The target is an ankyrin repeats containing protein from Granulicella sibirica.

Target sequence: MLHEESKLPNPVSLHVVMPSEARPYFIIVTSGMSNRPMNVPAGMDESARAECFLCLPADWPLSMINRGWREAEFAWPFFLLQECARFPFEHDTWLGYGHSVPIPHALDLAGRFTGVSMLQPLLMPEDFIAIEAGDDEVIWLLPVFPCTPEEMILKRLRGYAALSEKFVSMGVTELLDPLRPSVASTQ

Starting binder sequence: KRDKIELDVMRSEELLKLLFKALEKHFKKDSKDADVLVLKFDDDDTIWVEYFGSPDGFKKFKLRFDL

The predicted pose of the binder on its target:
């Protein structure tokens, strides 16, 4: 769909896939980000459409939705996904695997996370990276990893592979744990 | 706007079907019966919730939260 109004992008919807025995966690996927192509570099049209996702523990309190989002401890991952989905259109750019985005405000209540990185899935199946939308269109599924300032610095100084290796070795995945230790907090 | 909401519903349902197909590919249980909530943010303080699941399917309700 190439038709687009001159207004700012519309709000992004969220799909909340409920836990099951085979996948005992929530999967939260944006809807609407892939309705428009991102501004990708020339020759990268296959990377132009994406949705963001993350996973939440099965006991995540969804009741915070009807509390007016007053409980920032539990609402922030939903707002983060919407912010990530709008980011490429607000900044005339694109998001892909290996990208990181500094977020200039506290994400969680304790202020531990100040950015995100888009890594390959580490909990979902390795090829849960794209879905086919017909007519040879691909919609990429970008897992969102909230990152501490030290992890953002590690990624900037040592690259994506260094951050990913630390996450793998310390068991950090797209299943959010707001209290996880930073993988870059030592030495 | 209202016409944008109608278009988003059509795209949301298409994406949901593709998501279920991807989940079915990788998990032993049939994901066709997965329960899904769709959260739609209309105003700064308003969330609409649609529920998709089981044969008689879904309840549509409005959740409102204020700061």
């Amino acid at each position: 769909m190439l038709h687009e109004e001159s207004k700012l992008p519309n709000p992004v919807s969220l799909h909340v896939v409920m836990p099951s025995e085979a996948r005992p966690y929530f999967i939260i996927v944006t809807s609407g980000m892939s309705n428009r192509p991102m501004n990708v570099p020339a020759g990268m049209d296959e990377s132009a459409r994406a949705e963001c996702f993350l996973c939440l523990p099965a006991d995540w309190p969804l009741s915070m939705i009807n509390r007016g989002w007053r409980e920032a401890e539990f609402a922030w991952p939903f707002f983060l996904l919407q912010e990530c989905a709008r980011f490429p259109f607000e900044h005339d750019t694109w998001l892909g695997y290996g990208h990181s985005v500094p977020i200039p405000h506290a994400l969680d209540l304790a202020g531990r996370f100040t950015g995100v990185s888009m890594l390959q899935p580490l909990l979902m199946p390795e090829d849960f990276i794209a879905i086919e939308a017909g007519d040879d269109e691909v919609i990429w599924l970008l897992p969102v990893f909230p990152c501490t300032p030290e992890e953002m610095i590690l990624k900037r100084l040592r690259g994506y592979a260094a951050l990913s290796e630390k996450f793998v070795s310390m068991g950090v995945t797209e299943l959010l744990d707001p209290l996880r230790p930073s993988v870059a907090s030592t030495q | 706007k209202r016409d944008k909401i109608e278009l988003d519903v059509m795209r949301s349902e298409e994406l949901l079907k593709l998501l279920f197909k991807a989940l079915e590919k990788h998990f032993k249980k049939d994901s066709k019966d997965a329960d899904v909530l769709v959260l739609k943010f209309d105003d700064d303080d308003t969330i609409w919730v649609e529920y998709f699941g089981s044969p008689d399917g879904f309840k549509k309700f409005k959740l409102r939260f204020d700061l």

All structures and binding changes described here are computed by a model, not measured.

The first design applies L7->I/L15->A/F41->E to the starting binder, our initial template. In the binder's helix, L7 has no steady partner and L15 rests against the target's H15, S31 and E51, while F41, on the first strand, touches the target's P11, L14, W69 and Q82. Owing to these mutations, the complex is predicted to weaken. The model cannot place the variant reliably, so its contacts are unknown. Putting a carboxylate beside a leucine and a tryptophan is a plausible cost, though the mutations cannot be judged separately.

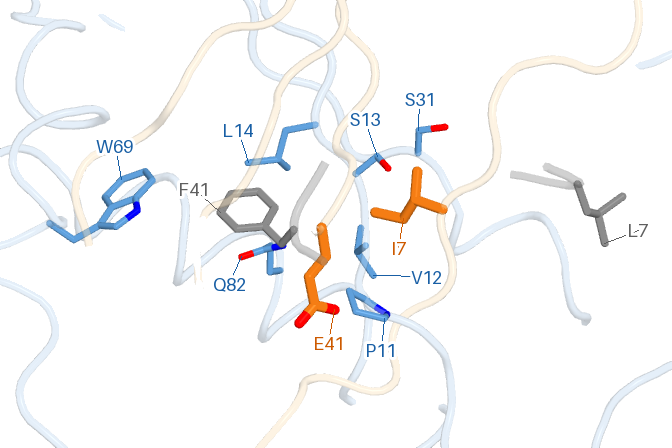
F41->E and L7->I laid onto the template's pose near target P11, L14, W69 and Q82, with old side chains gray, new ones orange and target residues blue. Dashes in these pictures mark polar contacts in a single prediction; the text goes by what most predictions agree on, which may be fewer bonds.

Next, the starting binder receives A22->E/H26->N/V38->M. A22 touches target F128, H26 lies against target P125 and hydrogen-bonds to D127, and V38 contacts target H15. This variant probably binds worse, according to the model, and has no dependable pose. One possible reason is that E22 brings a negative charge close to the target's acidic D127.

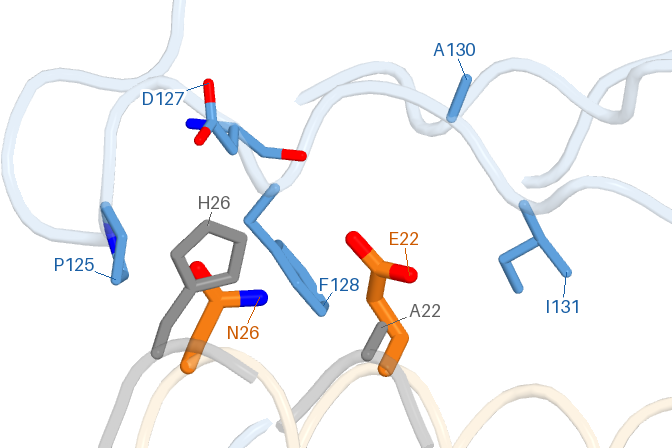
H26->N and A22->E beside target P125, D127 and F128.

V36->I/L37->T/K40->P alters the binder's first strand. V36 contacts target H15 and V17, L37 touches target M18 and forms a backbone hydrogen bond with V16, and K40 grazes target S13. The combination appears to impair predicted binding, and the docking is uncertain. This binder strand pairs with a target strand as in a β-sheet, and proline, which lacks an amide hydrogen and restricts the backbone, may distort it.

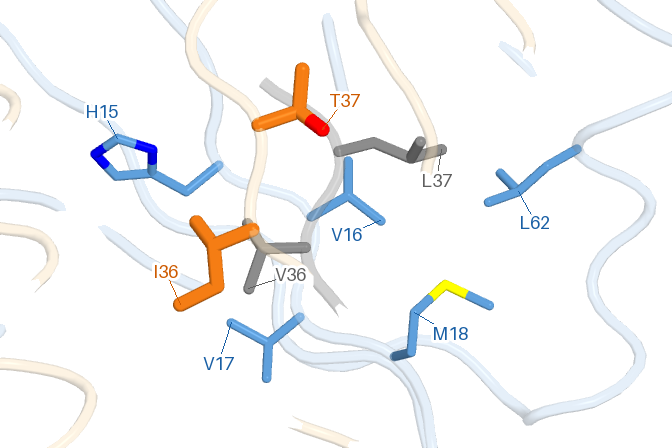
V36->I and L37->T near target H15, V16, V17 and M18.

In R11->E/S12->P/L37->A, the binder gives up R11, which touches target N35 and sits near the like-charged R49, and S12, which brushes target H15 and S31. L37, the partner of target V16 and M18, is shortened. This binder should bind less avidly than the template, the model predicts, and no clear pose emerges. Reversing the charge near R49 looks sensible on paper, but a proline within the helix and a smaller strand residue may outweigh any benefit.

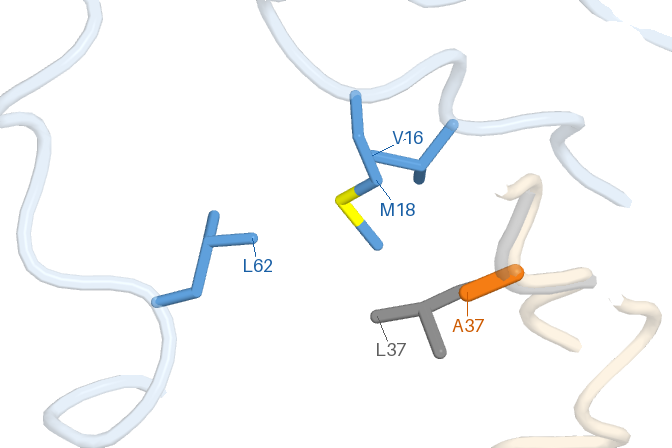
L37->A next to target V16, M18 and L62.

The following design is E14->A/D35->N/I47->A. E14 only skims target A133, D35 touches target M18 and hydrogen-bonds to it backbone to backbone, and I47, on the second strand, contacts target W69. With these mutations, the complex is predicted to hold about as well as before, and the template stays. Asparagine can offer the same backbone bond as aspartate, but the pose is too uncertain to confirm that it does.

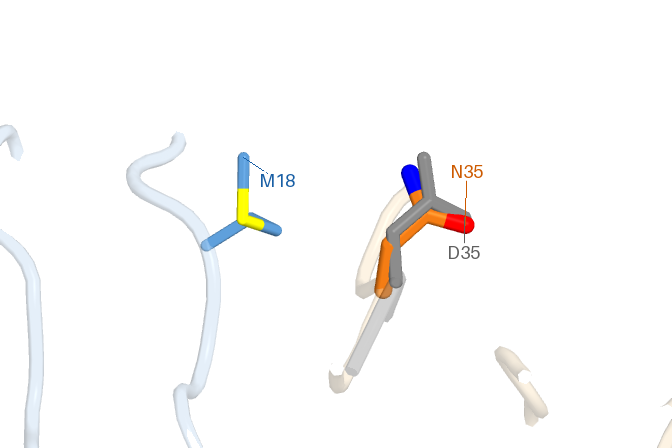
D35->N beside target M18.

S12->T/A22->I/H26->K changes three helix residues: S12, lightly touching target H15 and S31; A22, against target F128; and H26, at target P125 and D127. The variant is predicted to bind worse, probably, and its placement is unreliable. Threonine and isoleucine branch at the β-carbon, which helices tend to disfavor, and this could offset any attraction between K26 and the target's D127.

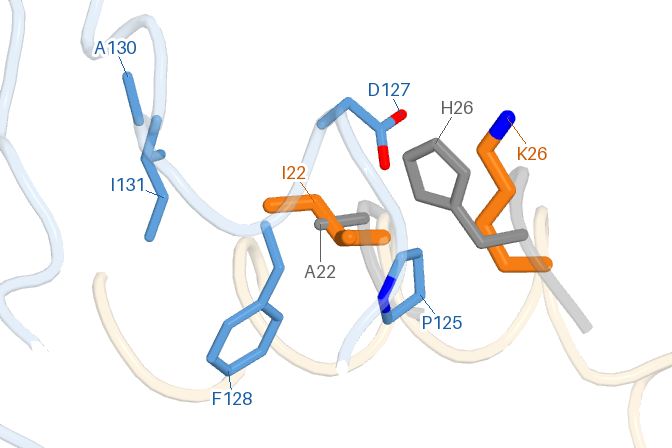
A22->I and H26->K near target P125, D127, F128 and I131.

L15->A/A22->K/H26->S also concerns the helix, where L15 meets target H15, S31 and E51, A22 meets target F128, and H26 meets target P125 and D127. These mutations appear to improve predicted binding, and the design becomes the template. K22 hydrogen-bonds to the backbone of target D127 and A130 while lying along F128 and I131. S26 keeps the contact with P125 and the hydrogen bond to D127, whereas A15 only grazes H15 and S31.

The binder also shifts. Its F27 reaches target I27, its D30 forms a salt bridge with target R23, and its R11 no longer sits near target R49. In exchange, L19 leaves target V29 and K25 loses its salt bridge with target D127. Lysine plausibly suits position 22 because its long hydrocarbon stem can cover nonpolar residues while its amine reaches backbone carbonyls, though no design isolates its effect.

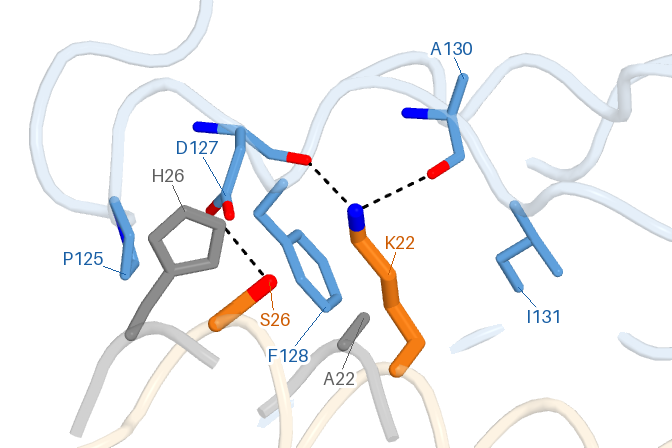
A22->K and H26->S with target P125, D127, F128, A130 and I131.

The new template, carrying A15, K22 and S26, receives D8->E/R11->S/F65->L. D8 and R11 make only slight contact with target P11 and N35, respectively, and F65, in the binder's tail, rests on target N66. This binder is expected to bind far less avidly than the template, and the model finds no trustworthy pose. Such modest contacts do not explain so large a loss.

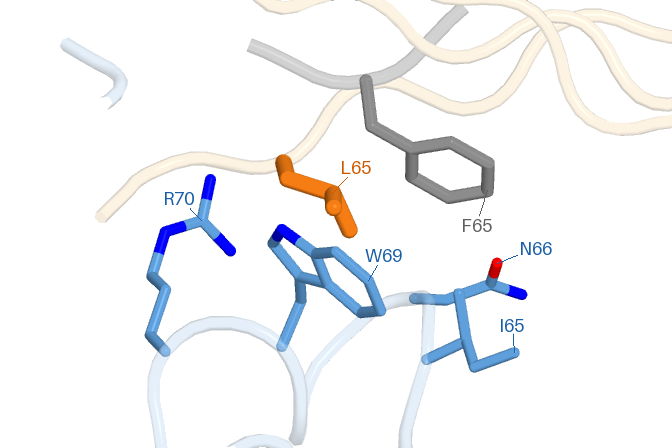
F65->L laid onto the template's pose near target I65, N66 and W69.

R11->K/L39->A/F41->Q pairs a conservative swap near target N35 with two strand mutations. L39 forms a backbone hydrogen bond with target L14, and its side chain nestles among L14, V16, I65 and F78. F41 contacts target L14, W69 and Q82. Owing to this set, the modelled complex weakens sharply and has no well-defined pose. Alanine is small and glutamine polar, so the likely cause is that the target's hydrophobic patch is left poorly covered.

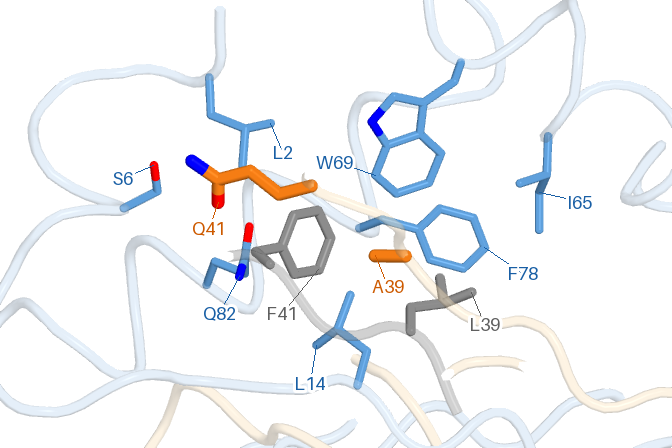
L39->A and F41->Q laid onto the template's pose by target L14, I65, W69, F78 and Q82.

V38->L/L39->V/F41->W keeps the strand hydrophobic while resizing V38, at target H15, and L39 and F41, on the patch around target L14. The variant probably binds much worse, by the model's estimate, and cannot be docked with confidence. Shape seems to matter as well as hydrophobicity: valine may fall short of the surface that leucine reaches, and tryptophan may crowd the space that phenylalanine fills.

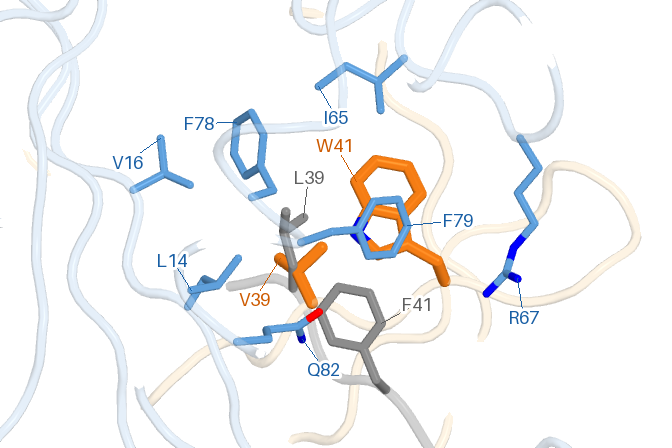
L39->V and F41->W near target L14, V16, I65, F78 and Q82.

L23->A/L37->P/L67->V replaces three leucines. L23 touches target V17, L37 makes its backbone bond with target V16, and L67 touches target W69. The mutations appear to impair predicted binding severely, leaving the pose unresolved. Proline cannot donate a backbone hydrogen bond, so it may break the strand pairing, while the other two mutations trim nonpolar surface.

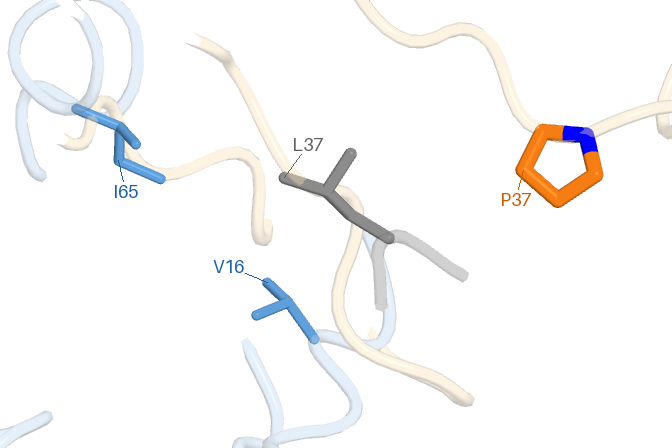
L37->P laid onto the template's pose beside target V16 and I65.

In D8->A/S12->Y/L18->D, D8 is at the edge of target P11, S12 has no consistent contact in this template, and L18 leans on target I131 and A133. The binder should be far less avid than the template in the prediction, with no convincing pose. Aspartate is a poor partner for those nonpolar residues, and a bulky tyrosine may not fit at position 12.

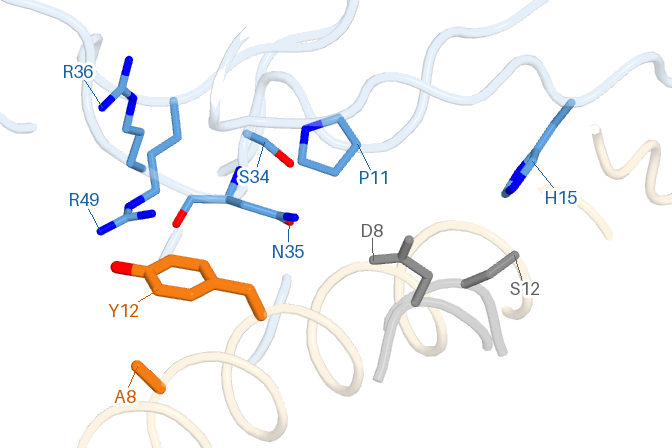
S12->Y and D8->A laid onto the template's pose near target P11, H15, N35 and R49.

D8->E/S26->L/D35->K changes D8, which brushes target P11; S26, which touches target P125 and hydrogen-bonds to D127; and D35, which pairs with target M18. With these mutations, the complex is predicted to weaken. E8 skims target N10, and K35 keeps both the backbone bond and the contact with M18. L26 touches target P125, D127 and F128 but makes no hydrogen bond. Elsewhere, K22 gains a salt bridge with target E132, D30 meets target S20, and F27 loses target I27. The missing bond to D127 may be the main cost, and the new salt bridge does not rescue the design.

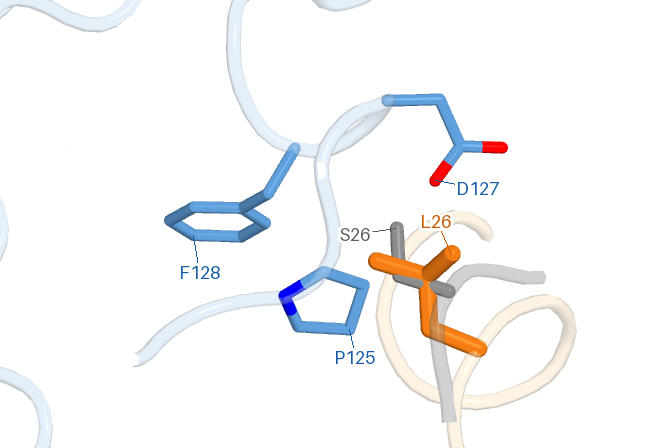
S26->L beside target P125, D127 and F128.

V38->R/L39->Y/D45->S alters V38, against target H15; L39, among target L14, V16, I65 and F78; and D45, which has no regular partner. The variant is predicted to bind much worse, probably, and its pose is uncertain. Tyrosine may be too large and polar for the leucine's site, and arginine could disturb the fit at H15. Alanine, valine and tyrosine at position 39 have now each accompanied a large predicted loss, always alongside other mutations.

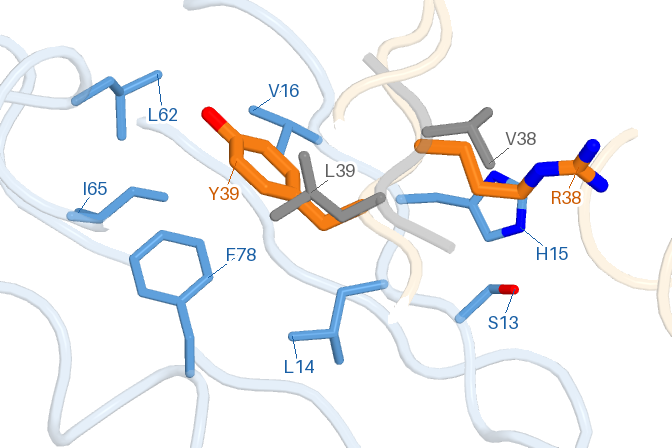
L39->Y and V38->R near target L14, H15, V16, I65 and F78.

L19->K/L23->I/K40->T replaces L19, which contacts target H15; L23, which contacts target V17; and K40, which grazes target S13. The set appears to impair predicted binding greatly, and the model settles on no reliable arrangement. Lysine may bury a charge where the helix meets the target's strand, and isoleucine may fit V17 less well than leucine does.

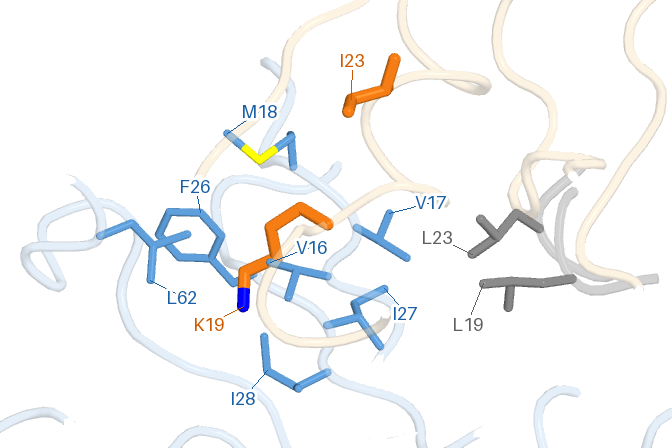
L23->I and L19->K laid onto the template's pose near target V16, V17 and I27.

D8->E/A15->F/K40->F changes three residues in light contact with the target: D8 with P11, A15 with H15 and S31, and K40 with S13. This binder is predicted to bind far more avidly than the template, and it takes over that role. F15 spreads across target H15, V29, S31, E51, I131 and I139, while E8 settles against P11 and F40 against S13. As the pose shifts, S12 gains a hydrogen bond to target H15 and T46 gains one to target W69. D30 loses its salt bridge with target R23, and F65 leaves target N66. The likeliest explanation is that phenylalanine fills a partly hydrophobic hollow that alanine leaves open. Credit remains shared, although the presence of E8 in two losing designs suggests that it is not enough alone.

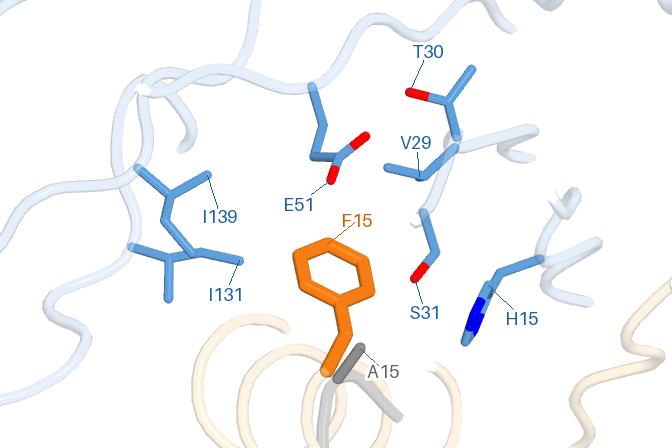
A15->F among target H15, V29, S31, E51, I131 and I139.

This design is the best overall. It differs from the start by D8->E/L15->F/A22->K/H26->S/K40->F, has a confidently modelled interface and is predicted to bind far better.

Final binder sequence: KRDKIELEVMRSEEFLKLLFKKLEKSFKKDSKDADVLVLFFDDDDTIWVEYFGSPDGFKKFKLRFDL

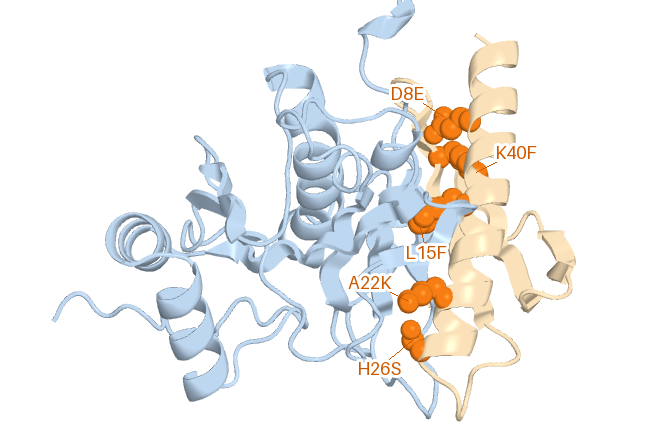
The whole final complex, with the target pale blue, the binder pale orange and side chains that differ from the start as orange spheres.

Since every design combines mutations, the preferences at single positions are inferences. The predictions favor a binder strand that pairs through the backbones of positions 35, 37 and 39 with target M18, V16 and L14. They favor leucine at 39 and phenylalanine at 41 over the hydrophobic patch formed by target L14, V16, I65, W69 and F78, with valines at 36 and 38 by target H15 and possibly an aromatic residue at 40.

Along the helix, they favor a large aromatic side chain at 15, reaching target V29, I131 and I139, and leucines at 18, 19 and 23. Around the target's D127 loop, they favor lysine at 22 to bond with the backbone and a small hydrogen-bonding residue such as serine at 26, next to F27, which covers target M124 and P125. They disfavor proline in the helix or pairing strand, charges in place of the nonpolar residues at 18, 19, 38 and 41, and smaller or bulkier replacements for L39 and F41.